# Fitting a helical minibinder to a CPCC domain protein

The site on this cysteine-rich CPCC domain-containing protein from Campylobacterales posed a mixed chemical problem. Leucines, valines and aromatic rings formed a broad, largely helical surface interspersed with charged groups, mostly carboxylates. A binder had to cover the hydrocarbon while leaving those charges either paired or in water.

Target sequence: MSLALCFNCGNVKFGALCECDKCGIASTGDMDLDILFSDWHFSEDVLSKFGNVIVQIQQNTNDKNLAFWTFLKFISNEYPKILSIDVDERLVNEVEQILAELQIERFEIA

Starting minibinder, 84 residues: NRLKRRMKILRIIIIMTLMIVNYFKKKNLKITKEHLKKIRKRMKEIVYRRAKEEDDEEITEEEAKYYYKLIDSFLERGYKYVNN

Folding the sequences together gives this model.
């Protein structure tokens, strides 16, 4: 039996691929995201602390999508090794190149 | 190992999307459909190349389709977040 973070309510749920035992919401449809934030990678204590962050964010908004992205931004800033361990100079350059291609189009019009 | 590759590619998709989303939010810009089309194409190319580099095993059609579905899912969520 595995433990995983419920992104809907912040509960540490039973079964990474299962409906949350507290709120009843099924997986977000992204199975690997549930596994990433599970006891495969984190202790129950750490998962609970992440859950508390989700609850705190949700105290400030009813928008679940905003809460989800706010949580991911928090993780990327405070625990960069979780999401950013594979970020290297090449990846940054690739993203900047994508954005620059968009900017070139806008830049010439302004 | 396929599991290791999948987890690495997931992290790359998330962080690329987050970097793009933050760019638009910081500049108070909306994502247009033309932006989204180009971003989707470039992310799929980059992610496929990175997946090939990660392991000696060939990427199956099923694995590539899975990564493209992830990209589409995260970009759609990011689009709604930025434009809402």

Binder helix 1 ran from target D32 and L36, past target W69 and L83, to target L99. Helix 2 followed the target helix from R90 to L102, and helix 3 lay against target F68 and W69. Below, target residues are labelled as such, and all others are the binder's. Every structure was predicted, and every outcome was computed from the modelled interface rather than measured.

## L18->I, M19->R, F74->M and R77->I

This candidate came out far behind the starting design in the prediction. I18 kept target W69 but lost target L72 and K73, and R19 only grazed target V92 and V95, where methionine had packed. M74 left target F68 and W69 for target L33, while I77 lacked arginine's backbone hydrogen bonds to target N65 and W69. Any of these losses could have contributed.

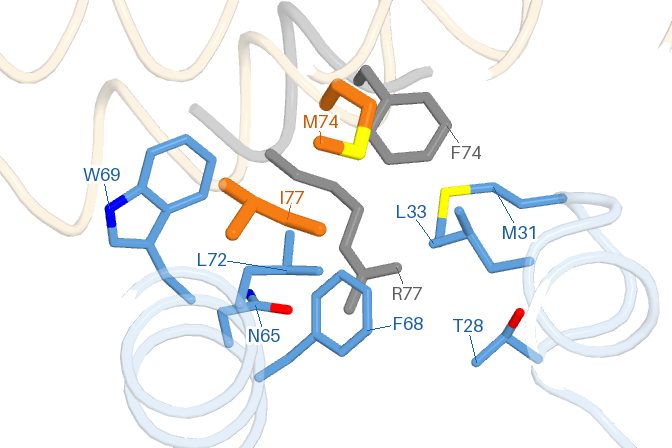
R77->I and F74->M near target L33, F68 and W69, with old side chains gray, new ones orange and target residues blue. These views use one predicted model apiece and draw its polar contacts as dashes; the text counts only contacts that most of the models share.

## Y23->M and L70->Q

The pair ranked far worse than the start. M23 still rested on target L99 but gave up tyrosine's hydrogen bond to target Q103. Position 70 stayed at the fringe near target D30, now as a polar amide. Removing that leucine may have disturbed the binder's own packing.

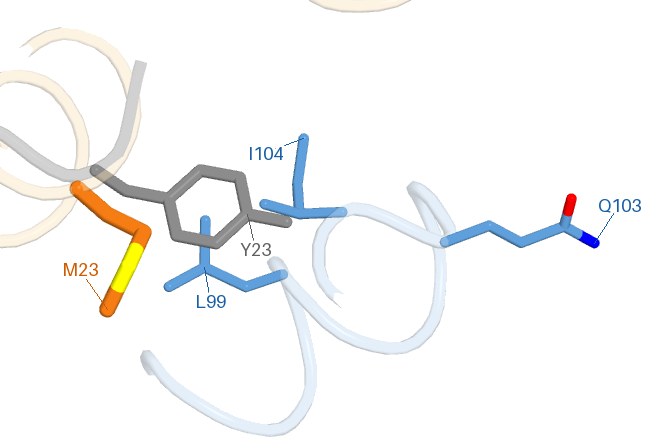
Y23->M beside target L99, Q103 and I104.

## R11->V, M16->F, R77->W and K80->T

These replacements also fell far behind. V11 retained target I85 but lost target L83 and the salt bridge to target D86, and T80 made no lasting contact. The new rings reached further, F16 to target I98 and W77 to target L33, but the hydrogen bonds at 77 disappeared. Extra nonpolar contact apparently did not repay what the arginines had supplied.

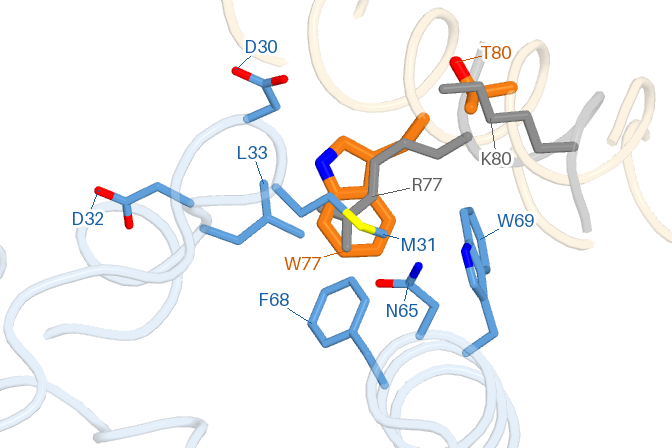
R77->W and K80->T near target L33, N65, F68 and W69.

## K8->R, L29->A, I39->L and N84->L

This candidate ranked worse than the start. Despite keeping the charge, R8 lost lysine's contact with target D86, and L84 could not replace asparagine's hydrogen bond to target D63. L39 met target L102 as isoleucine had, and A29 only brushed the target. The lost polar contacts were plausible causes, though neither was isolated.

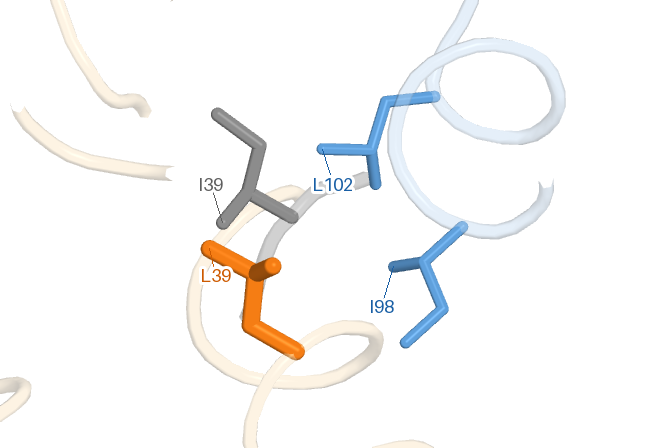
I39->L beside target I98 and L102.

## R11->V, R42->Y, K80->R and Y81->F

The prediction put this set far behind. V11 lost steady contact altogether, including the bridge to target D86. Y42 lay against target I98 and E101 but could not pair with the carboxylate as arginine had. F81 preserved the ring packing on target L66 and W69, and R80 found no partner, so the missing salt bridges seemed the likelier cost.

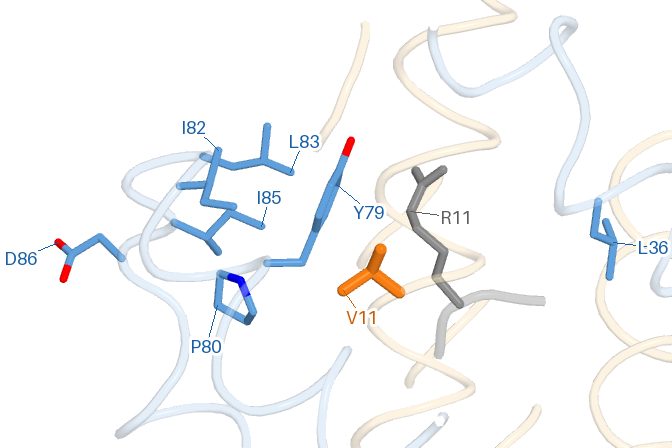
R11->V near target L83, I85 and D86.

## K8->P, R42->N, R50->A and E53->H

This candidate ranked far worse. It could not be placed reliably on the target, so its contacts were unknown. The replacements removed side chains that had formed salt bridges: R42 to target E101, R50 to target D88 and E94, and E53 to target R90. Proline may also have distorted helix 1.

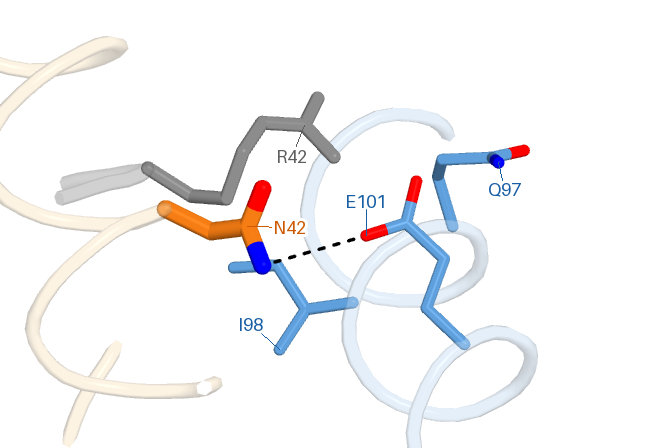
R42->N with target Q97, I98 and E101.

## I39->F and R77->L

Together these came out far behind the start. F39 spread from target L102 onto target I98 and L99. L77 kept its packing on target F68 and W69 and a backbone hydrogen bond to the latter, but lost the bond to target N65. The salt bridges of R6 and R11 also vanished, suggesting a wider shift in fit.

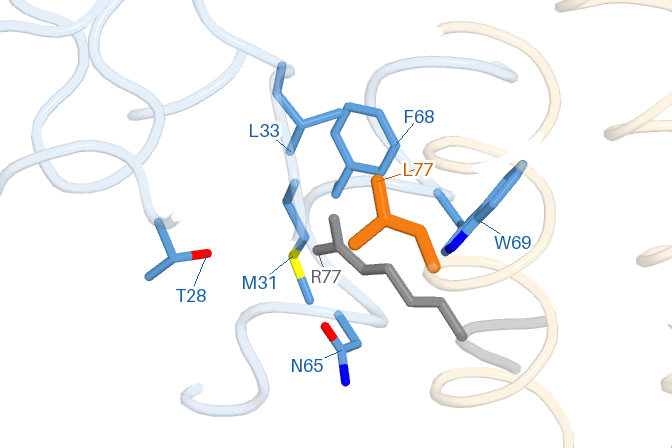
R77->L near target N65, F68 and W69.

## R42->N, M43->W, G78->F and Y81->H

This combination ranked worse. N42 reduced the salt bridge with target E101 to a hydrogen bond, while H81 kept tyrosine's partners, target L66 and W69. For all their bulk, W43 and F78 only skimmed the target. Neighbouring R77 lost its bond to target N65, perhaps through crowding.

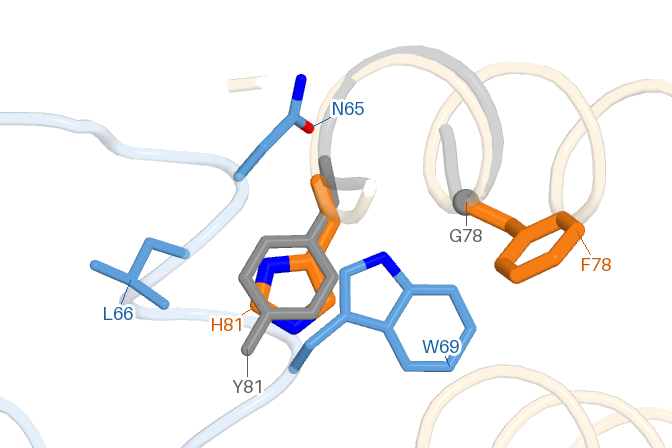
Y81->H and G78->F beside target N65, L66 and W69.

## R77->I

On its own, this replacement put the design far behind the start. Isoleucine touched target N65 and W69 but lost the backbone hydrogen bonds and the packing on target F68. Arginine's long, flexible chain and polar tip probably suited this aromatic edge better than a short, branched hydrocarbon. This change could have sufficed to sink the first candidate.

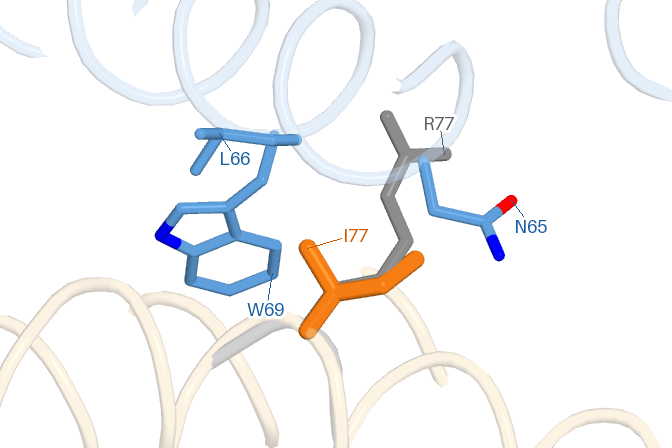
R77->I near target N65, L66 and W69, with the old binder laid onto the new pose.

## V21->I and N22->D

This pair came out ahead in the prediction and became the running best. With an extra carbon, I21 reached target W69, which valine had not steadily touched. N22 had only approached target K73, whereas the similarly shaped aspartate formed a salt bridge with it. Both changes made chemical sense, but their contributions could not be separated.

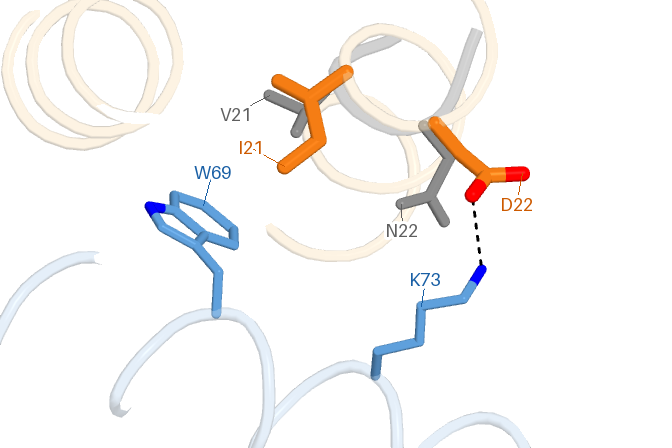
N22->D and V21->I with target K73 and W69.

## I15->M

Added to I21 and D22, this replacement ranked better and was carried forward. Methionine kept isoleucine's contacts with target L83, S84 and V87 and extended to target S76. Its longer, unbranched chain probably filled that space more completely.

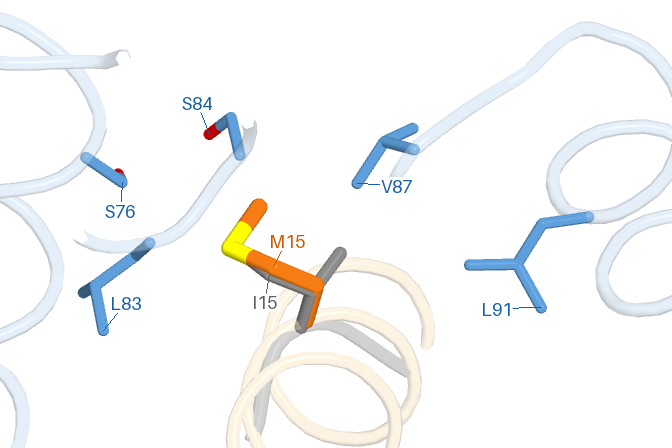
I15->M among target S76, L83, S84 and V87.

## I14->V and Y23->M

The candidate ranked about level with the running best and was not kept. V14 still met target L83, and M23 held target L99 while losing target I104. Since Y23->M was tolerated here, L70->Q became the stronger suspect in their earlier pairing, although the backgrounds differed.

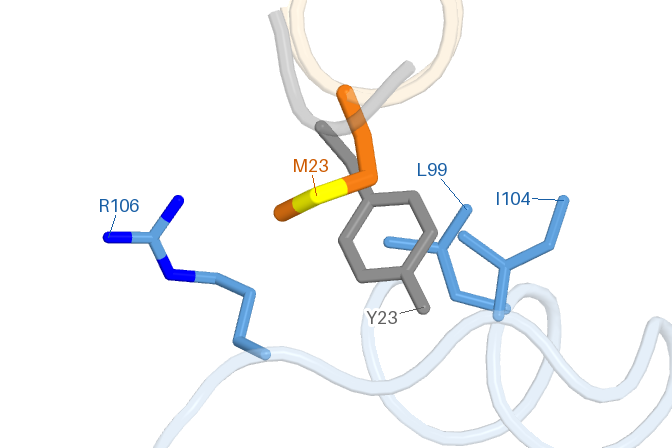
Y23->M near target L99, I104 and R106.

## T17->A

This replacement left the ranking essentially unchanged, and the running best stood. Alanine lay against target W69 as threonine had, suggesting that the hydroxyl and extra methyl contributed little.

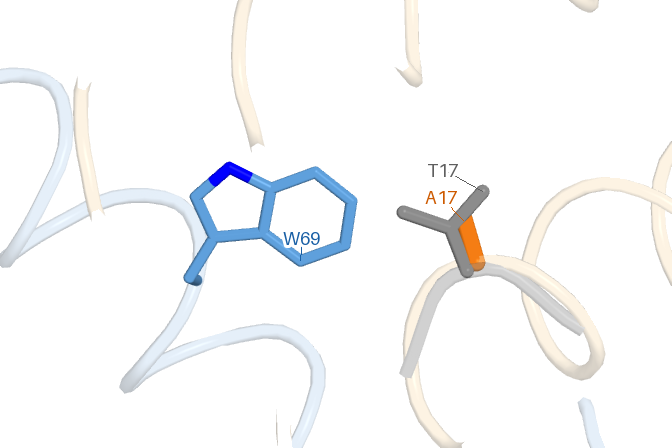
T17->A beside target W69.

## E34->K and H35->Q

These came out roughly even with the running best and were not adopted. Q35 preserved histidine's contact with target L102. E34 had had no steady partner, and K34 only grazed target E105, so reversing the charge produced no salt bridge.

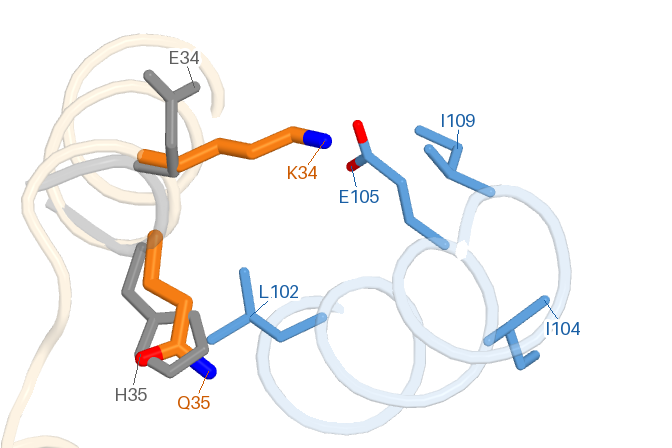
H35->Q and E34->K near target L102, I104 and E105.

## I20->V and I46->K

This pair ranked far worse than the running best. Position 20 remained marginal to target V95 and L99. K46 kept isoleucine's contacts with target E94 and I98 and added a hydrogen bond to target Q97, so local contacts did not explain the drop. A charge in partly nonpolar surroundings may have been costly, and R11 lost its bridge to target D86.

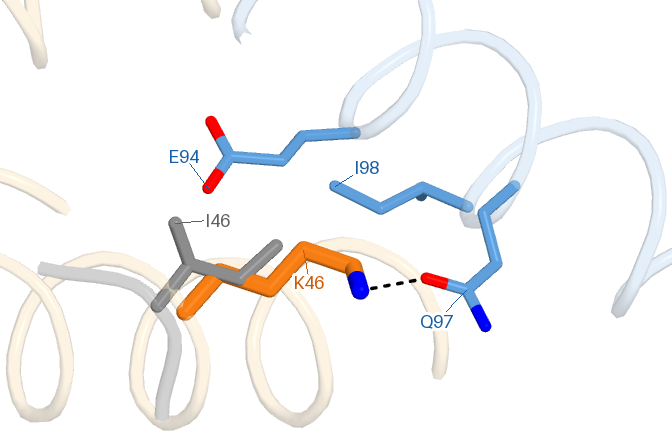
I46->K beside target E94, Q97 and I98.

## R11->I and R77->A

The prediction placed this candidate far behind. I11 touched target L36 in place of target L83, I85 and D86. In the running best, R77 had covered target F68 and W69 and paired with target D30, whereas alanine scarcely reached target N65. Both positions had lost length and charge together.

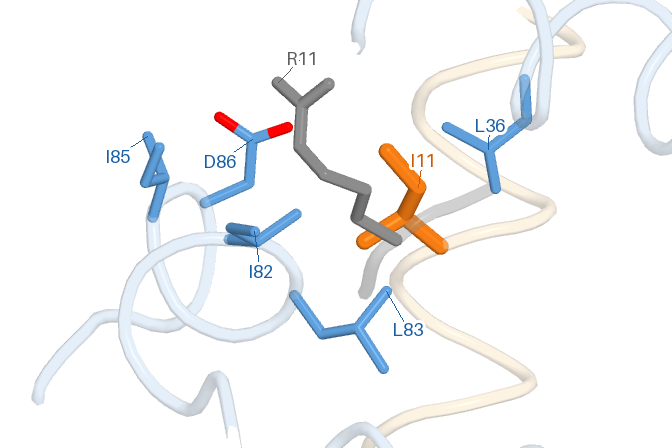
R11->I near target L36, L83, I85 and D86.

## L3->H, T17->A, K27->M and G78->A

This set came out ahead, and all of it was kept. L3 had only brushed target D32, whereas H3 settled against the ring of target W40. A17 still met target W69, A78 remained at its margin, and M27, like lysine, had no steady partner. The histidine contact may have helped, as may alanine's preference for helices, though T17->A alone had been neutral.

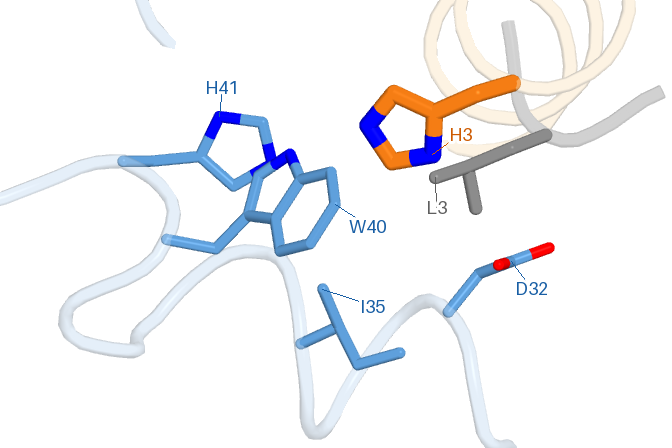
L3->H near target D32, I35, W40 and H41.

## The design with L3->H, I15->M, T17->A, V21->I, N22->D, K27->M and G78->A

That last candidate was the best overall. It ranked far better than the start, and its interface was predicted with confidence.

Final sequence: NRHKRRMKILRIIIMMALMIIDYFKKMNLKITKEHLKKIRKRMKEIVYRRAKEEDDEEITEEEAKYYYKLIDSFLERAYKYVNN

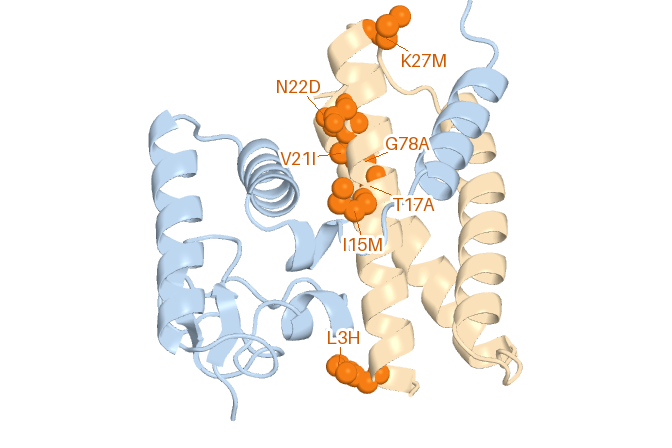
The final complex, with the target pale blue, the binder pale orange and side chains that differ from the start as orange spheres.

The predictions favored a nonpolar face on helix 1, with M15 reaching target S76 and L83, M16 and M19 over target L91 and V95, and L18 and I21 against target W69. The rings of F74 and Y81 met the same tryptophan, while I39 and I46 covered target I98. Positions 14, 17, 23 and 35 tolerated modest replacements in the later designs.

Around that core, the favored designs paired charges: R11 with target D86, D22 with target K73, R42 with target E101, R50 with target D88 and E94, and E53 with target R90. The clearest single-position preferences were for methionine over isoleucine at 15, and for arginine at 77, beside target F68 and W69.

The main thing to avoid was replacing R77 or R11, since every such candidate fell far behind, although R11 was never changed alone. Combinations that put charged or polar groups at 19, 46 or 70, or removed the salt bridges of helix 2, also ranked worse, and larger rings did not rescue designs that lost polar contacts. The predictions favored small gains in reach and charge matching that left the existing salt bridges largely intact.